# Nanobody mutations against Mycobacterium tuberculosis alpha-amylase

Target, alpha-amylase (possibly one domain): MQPFITRLNIIRRLHPAFQQLRTIHFHHVDNDALLAYSKFDPATGDCVLVVVTLNAFGPEEATLWLDMAALGMEDYDRFWVRDEITGEEYQWGQANYIRIDPARAVAHIINMPAVPYESRNTLLRRR

Starting nanobody, numbered sequentially: QVQLVESGGGLVQAGDSLRLACAASGITGIIYLVGWFRQAPGKEREYIARITYSGRSIYYADSVKGRYTISRDNAKNTAYLQMNSLKPEDTANYYCAATELLITDDEVRRSLYWGQGTQVTVSS

Structure prediction before any mutation:
């Protein structure tokens, strides 16, 4: 638990979105033992997606369905992401396999592509 | 602060049924996920079942699948474990655990709580 908390604090220092965004945007996950939400910093374009397990006892898996418009993307876009907790990289799109094993990590923090200023303004206006 | 109290344990014969309850109090958020564990003397704790708030996502360990049913009553903040066709091997101290979820504008906060356990003894 303590190494995970220390890593989270380091990640929070590197990602202004955790410090400045007041709005959390939830994305659909087809297993409700998992939650997925994004945080967006309109000043920097920084965007992170957090996948957390609500089950501390065993692995959970699901398909994560991103709200692509909320991320400033088209439904057909593909992009590379890196999990800041595990260091693993994936090519993601609208529908993505996710798995969390609490024996390894209780959350994944996904470094998303930066959201362009025009897309950031579209997100703010559409709210 | 959330407190979890298990009840419904006891001494039964092989083949009998028991219903355990896990009642939560002191809640400020939502009791989102409830799980059941058991621990027999001299053995490692075994994760046996869990249910989410909606009741749609349920897990059972292979050792109890088909014999145990987890359910919950969200109005009472209580989860249940119906245990049927009990075997002497099911003898253990049974614990519930729960995740309390709080969502604010800026964070999703999770807190984990454990009950103290209720003993189930299954005789031949």

All structures and binding effects described here are computed, not measured.

## CDR3 and the target surface

Problem: What happens on changing the nanobody's arginine 110 to lysine?

Solution: Predicted binding is essentially unchanged, so the starting design remains the baseline. Lys110 loses contact with target Leu54 and Val106, but still packs against Val52 and hydrogen-bonds to the Thr53 backbone, which may be enough.

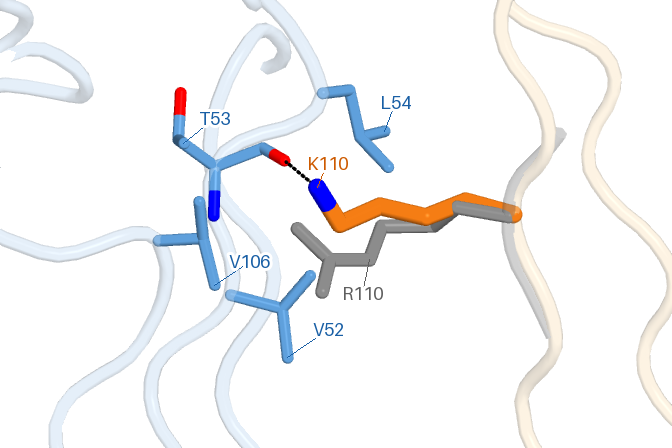
Arginine 110 to lysine near target Val52, Thr53, Leu54 and Val106, with the old side chain gray, the new orange and target residues blue. Dashes in these pictures mark polar contacts in a single prediction; the discussion ignores those that don't recur across predictions.

Problem: What does threonine 99 to tryptophan do?

Solution: Predicted binding is weaker, and the baseline stays. Thr99 rests against target Leu54 and hydrogen-bonds to its backbone. The variant cannot be placed reliably; tryptophan may be too bulky here.

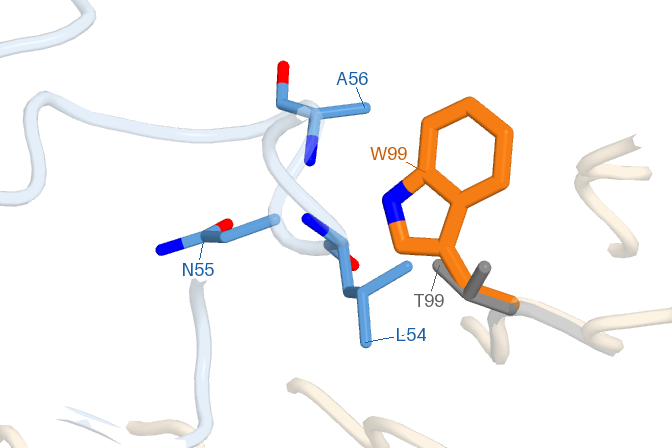
Threonine 99 to tryptophan, overlaid on the baseline pose near target Leu54, Asn55 and Ala56.

Problem: How does aspartate 106 to leucine fare?

Solution: Predicted binding is about the same, and the mutation is not kept. Asp106 bonds to target Lys39 through its backbone, which leucine could also do, but the variant's pose is too uncertain to tell.

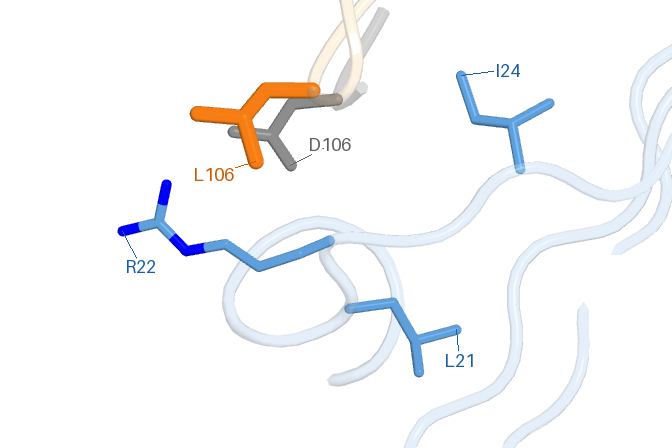
Aspartate 106 to leucine, overlaid on the baseline pose near target Leu21, Arg22 and Ile24.

## CDR1 and CDR2

Problem: What follows from arginine 50 to aspartate with serine 57 to tyrosine?

Solution: The variant is less likely to bind, by the model, and is dropped. In the baseline, Arg50 forms a salt bridge with target Glu60, and Ser57 hydrogen-bonds to target Asn31. No dependable pose emerges. Aspartate could repel Glu60, though either mutation might be responsible.

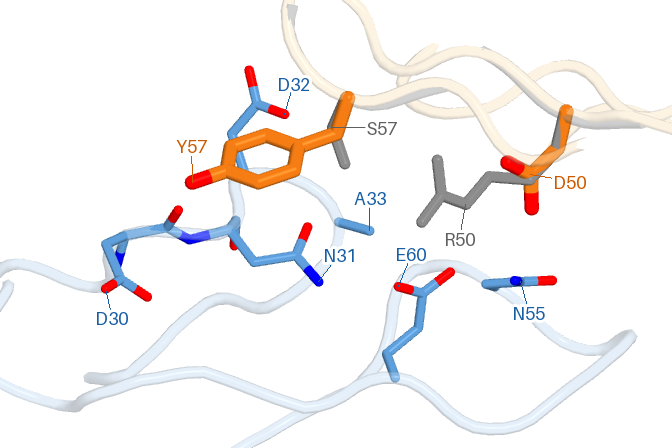
Arginine 50 to aspartate and serine 57 to tyrosine, overlaid on the baseline pose near target Asn31, Asp32 and Glu60.

Problem: What is the effect of leucine 33 to isoleucine?

Solution: Predicted binding holds steady, and leucine stays. Both side chains pack against target Leu54 and Asn55, while isoleucine trades target Phe57 for Ala33. Their similar size and hydrophobicity probably make them interchangeable.

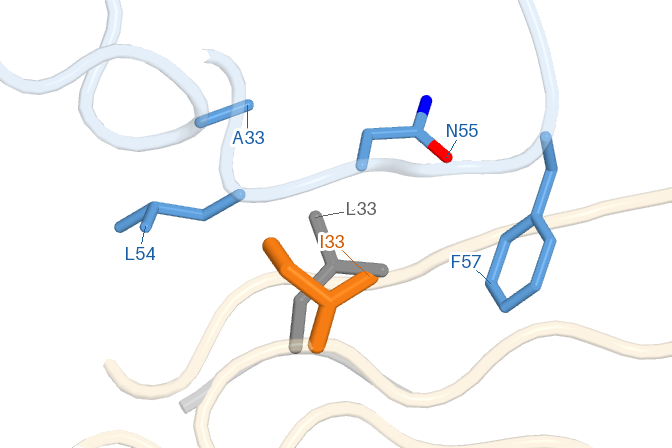
Leucine 33 to isoleucine near target Ala33, Leu54, Asn55 and Phe57.

Problem: What about leucine 33 to lysine with serine 57 to proline?

Solution: Predicted binding is reduced, and neither is retained. The pose is uncertain. Lysine brings charge to a site beside target Leu54 and Phe57, while proline lacks serine's hydroxyl for target Asn31; either could be costly.

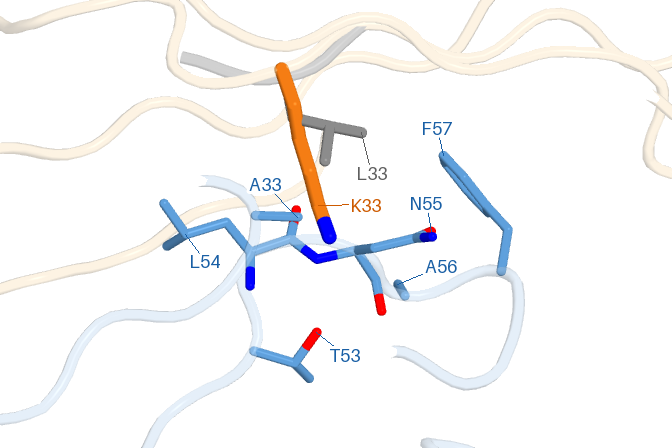
Leucine 33 to lysine, overlaid on the baseline pose near target Leu54, Asn55 and Phe57.

Problem: How does tyrosine 32 to arginine affect binding?

Solution: Predicted binding is much stronger, and this becomes the baseline. Arg32 still packs against target Leu54 but loses tyrosine's hydrogen bond to the target Asp32 backbone. These contacts do not explain the gain. Positive charge near that aspartate may help, although no salt bridge appears.

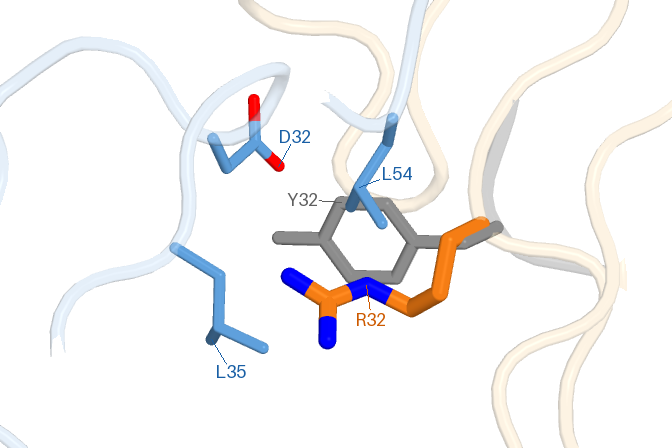
Tyrosine 32 to arginine near target Asp32, Leu35 and Leu54, with the old binder overlaid on the new pose.

## The charged side chains of CDR2 and CDR3

Problem: What comes of arginine 50 to leucine with arginine 110 to serine?

Solution: The modelled interface deteriorates, so the baseline stands. Leu50 lies against target Asn55 but cannot bridge to Glu60. Short Ser110 only grazes target Thr6 and Leu54, giving up the Val52 packing and Thr53 bond. The pose also shifts, and the two effects cannot be separated.

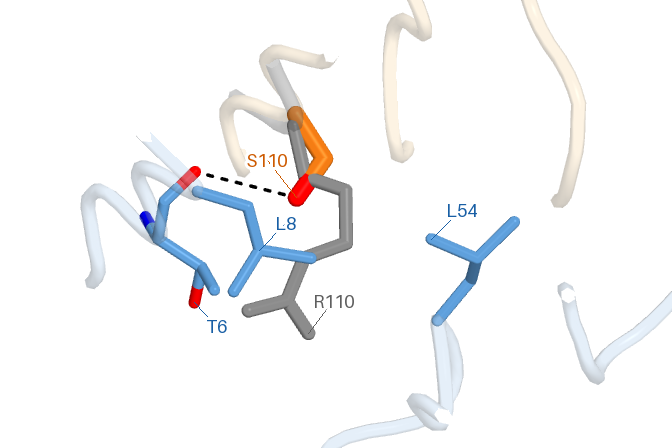
Arginine 110 to serine near target Thr6, Leu8 and Leu54, with the old binder overlaid on the new pose.

Problem: And arginine 50 to lysine with arginine 110 to lysine?

Solution: Predicted binding is improved, and both mutations carry forward. Lys50 preserves the bridge to target Glu60, while Lys110 keeps the contacts with target Val52, Thr53 and Leu54. Lysine evidently fills both roles, but these nearly identical contacts leave the gain unexplained.

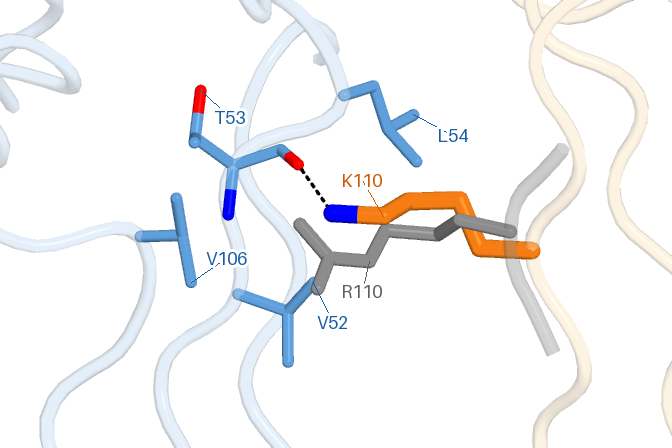
Arginine 110 to lysine near target Val52, Thr53, Leu54 and Val106.

Problem: How do lysine 50 to tyrosine and aspartate 105 to tyrosine perform together?

Solution: This is expected to be a weaker binder and is set aside. Tyr50 hydrogen-bonds to target Glu60 and packs against Ala33 and Asn55. Tyr105 lies against target Leu21 and Arg22, with a backbone bond to Thr23. The new contacts apparently cannot replace two salt bridges, Lys50 to target Glu60 and Asp105 to target Arg22.

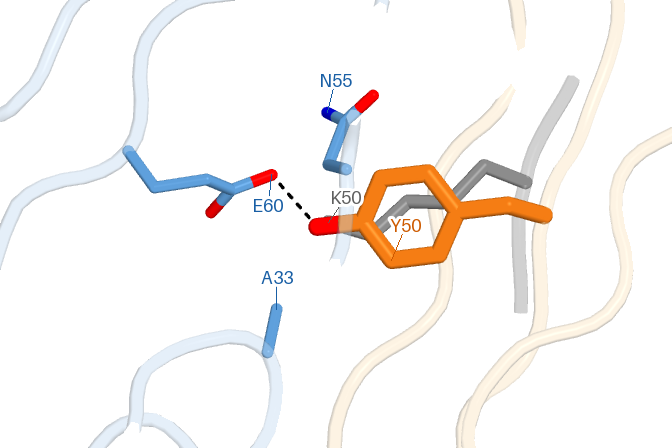
Lysine 50 to tyrosine near target Ala33, Asn55 and Glu60.

Problem: What does aspartate 105 to phenylalanine do alone?

Solution: Predicted binding is weaker, so aspartate stays. The bridge to target Arg22 disappears, and Phe105 merely brushes target Ile24. The ring seems to offer little in exchange for the charge.

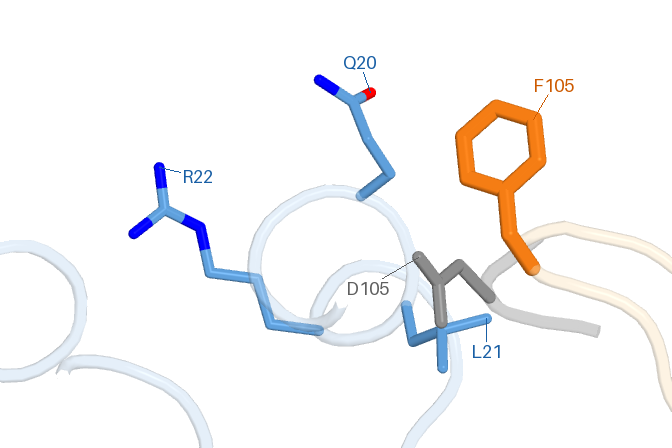
Aspartate 105 to phenylalanine near target Gln20, Leu21 and Arg22.

## The target's strands and neighbouring loops

Problem: What results from threonine 99 to valine with valine 108 to tryptophan?

Solution: The modelled interface improves, giving a new baseline. Val108 packs against target Phe26 and Tyr37; Trp108 also reaches Leu35 and Val52. Val99 loses the hydrogen bond to target Leu54 and hardly touches it, while binder Arg32 gains one to the target Asp32 backbone. Broader hydrophobic packing is a plausible cause, but neither mutation is tested alone.

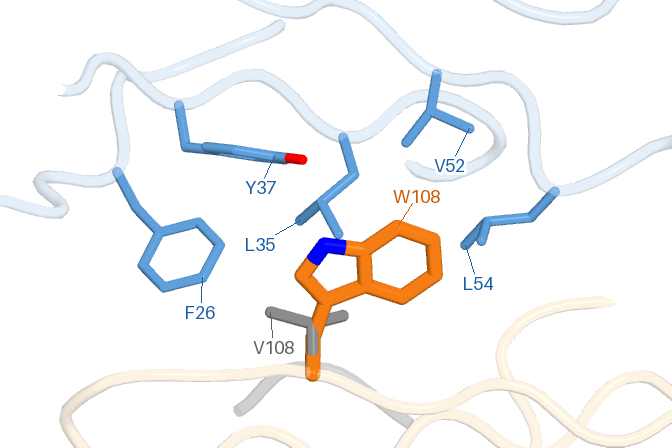
Valine 108 to tryptophan near target Phe26, Leu35, Tyr37 and Val52, with the old binder overlaid on the new pose.

Problem: How does threonine 52 to histidine with tryptophan 108 to methionine fare?

Solution: It is far less likely to bind, by the model, and is discarded. No reliable pose is found. Thr52 hydrogen-bonds to target Asp32 and packs against Ala33, where histidine may crowd. Methionine may also cover less of the patch under Trp108.

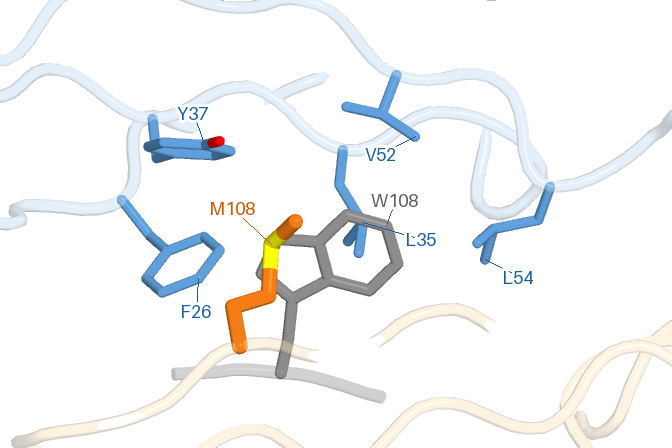
Tryptophan 108 to methionine near target Phe26, Leu35, Tyr37 and Val52.

## The surface around target Asp32 and Leu54

Problem: What happens with leucine 33 to asparagine and aspartate 105 to methionine?

Solution: Predicted binding is greatly reduced, and the baseline remains. Leu33 packs against target Ala33, Leu54 and Asn55, whereas Asp105 now only skims target Ile24. That points tentatively to position 33, but the variant has no trustworthy pose.

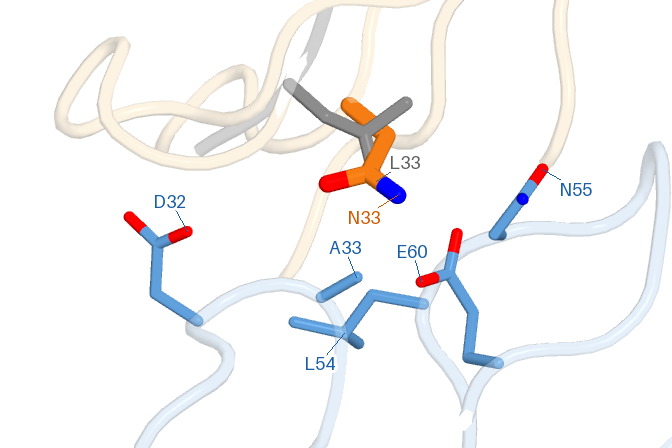
Leucine 33 to asparagine near target Ala33, Leu54 and Asn55.

Problem: What if leucine 33 to asparagine accompanies arginine 56 to tyrosine?

Solution: Predicted binding is weaker, and both are dropped. Asn33 keeps target Ala33 and hydrogen-bonds to the Leu54 backbone, but no longer packs against Leu54 or Asn55. Unlike Arg56, which has no lasting contact, Tyr56 engages target Asp30 and Asn31. Binder Ser57 loses its Asn31 bond. The losses may outweigh the added polar contacts.

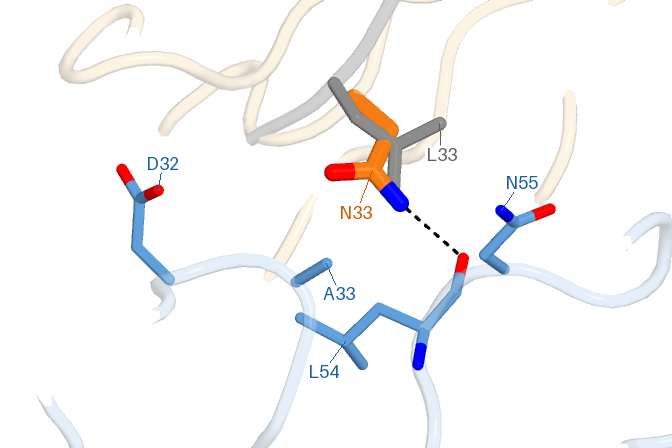
Leucine 33 to asparagine near target Asp32, Ala33, Leu54 and Asn55.

Problem: What is the effect of leucine 33 to glutamate with aspartate 106 to tryptophan?

Solution: The variant is expected to be a much weaker binder and is not kept. Its placement is uncertain. Glutamate puts negative charge where leucine meets target Leu54, near acidic Asp32 and Glu60. Asp106 only grazes target Leu21 and Ile24, though tryptophan's bulk could also interfere.

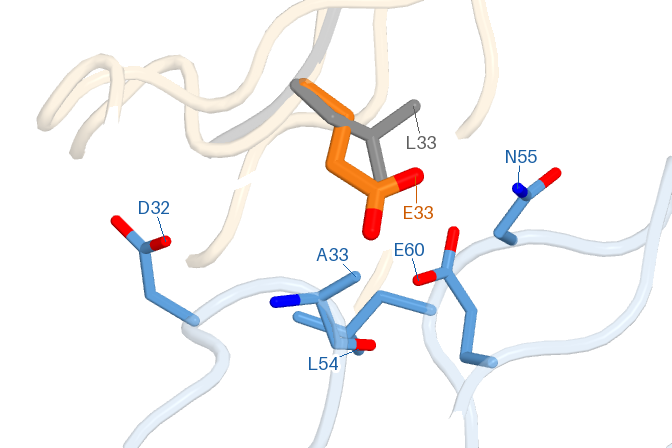
Leucine 33 to glutamate, overlaid on the baseline pose near target Asp32, Leu54 and Glu60.

Problem: What follows from arginine 32 to tyrosine with lysine 50 to methionine?

Solution: The modelled interface deteriorates sharply, and the baseline stays. Tyr32 keeps arginine's contacts with target Asp32 and Leu54, but Met50 loses the Glu60 bridge. Binder Arg56 gains a bridge to target Asp32, while Trp108 leaves target Phe26. Both mutations probably contribute, given arginine's earlier advantage at position 32.

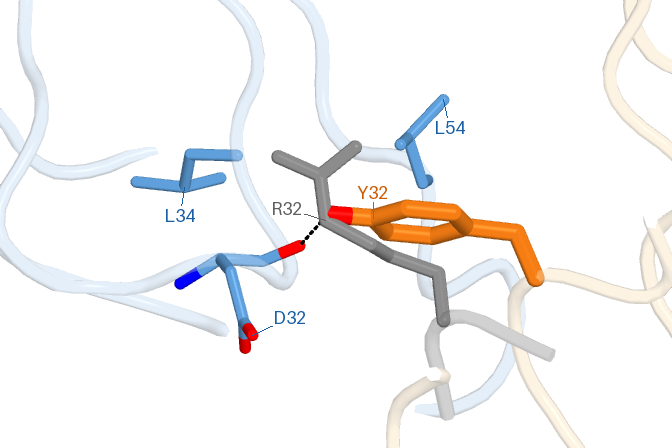
Arginine 32 to tyrosine near target Asp32, Leu34 and Leu54.

## What this target wants

The best design carries Arg32, Lys50, Val99, Trp108 and Lys110. Its interface is modelled with confidence, and its predicted binding is much stronger than the starting design's.

Its sequence: QVQLVESGGGLVQAGDSLRLACAASGITGIIRLVGWFRQAPGKEREYIAKITYSGRSIYYADSVKGRYTISRDNAKNTAYLQMNSLKPEDTANYYCAAVELLITDDEWRKSLYWGQGTQVTVSS

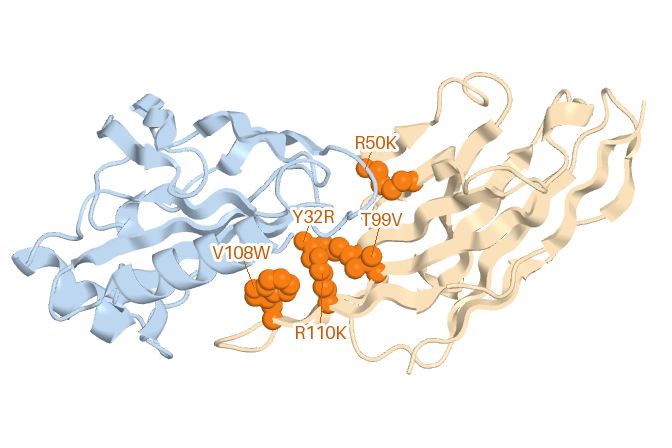
The final complex, with the target pale blue, the binder pale orange and changed side chains as orange spheres.

The predictions favor positive charge facing the target's acidic residues: arginine at binder position 32 near Asp32, and lysine at 50 bridging to Glu60. Small hydroxyl-bearing residues at binder positions 52, 54 and 57 supply hydrogen bonds to target Asp32 and Asn31.

They also favor hydrophobic packing, with leucine or isoleucine at 33 against target Leu54 and tryptophan at 108 across target Phe26, Leu35, Tyr37 and Val52. A long basic side chain at 110 reaches the target Thr53 backbone. Binder Phe37, Tyr47, Leu112 and Trp114 surround target Phe57, and Leu101 and Ile103 add packing, though none of these is varied.

The predictions argue against tryptophan at 99 and aromatic replacements for Asp105. They also disfavor polar or charged residues at 33 and loss of positive charge at 50, although that evidence comes entirely from paired mutations.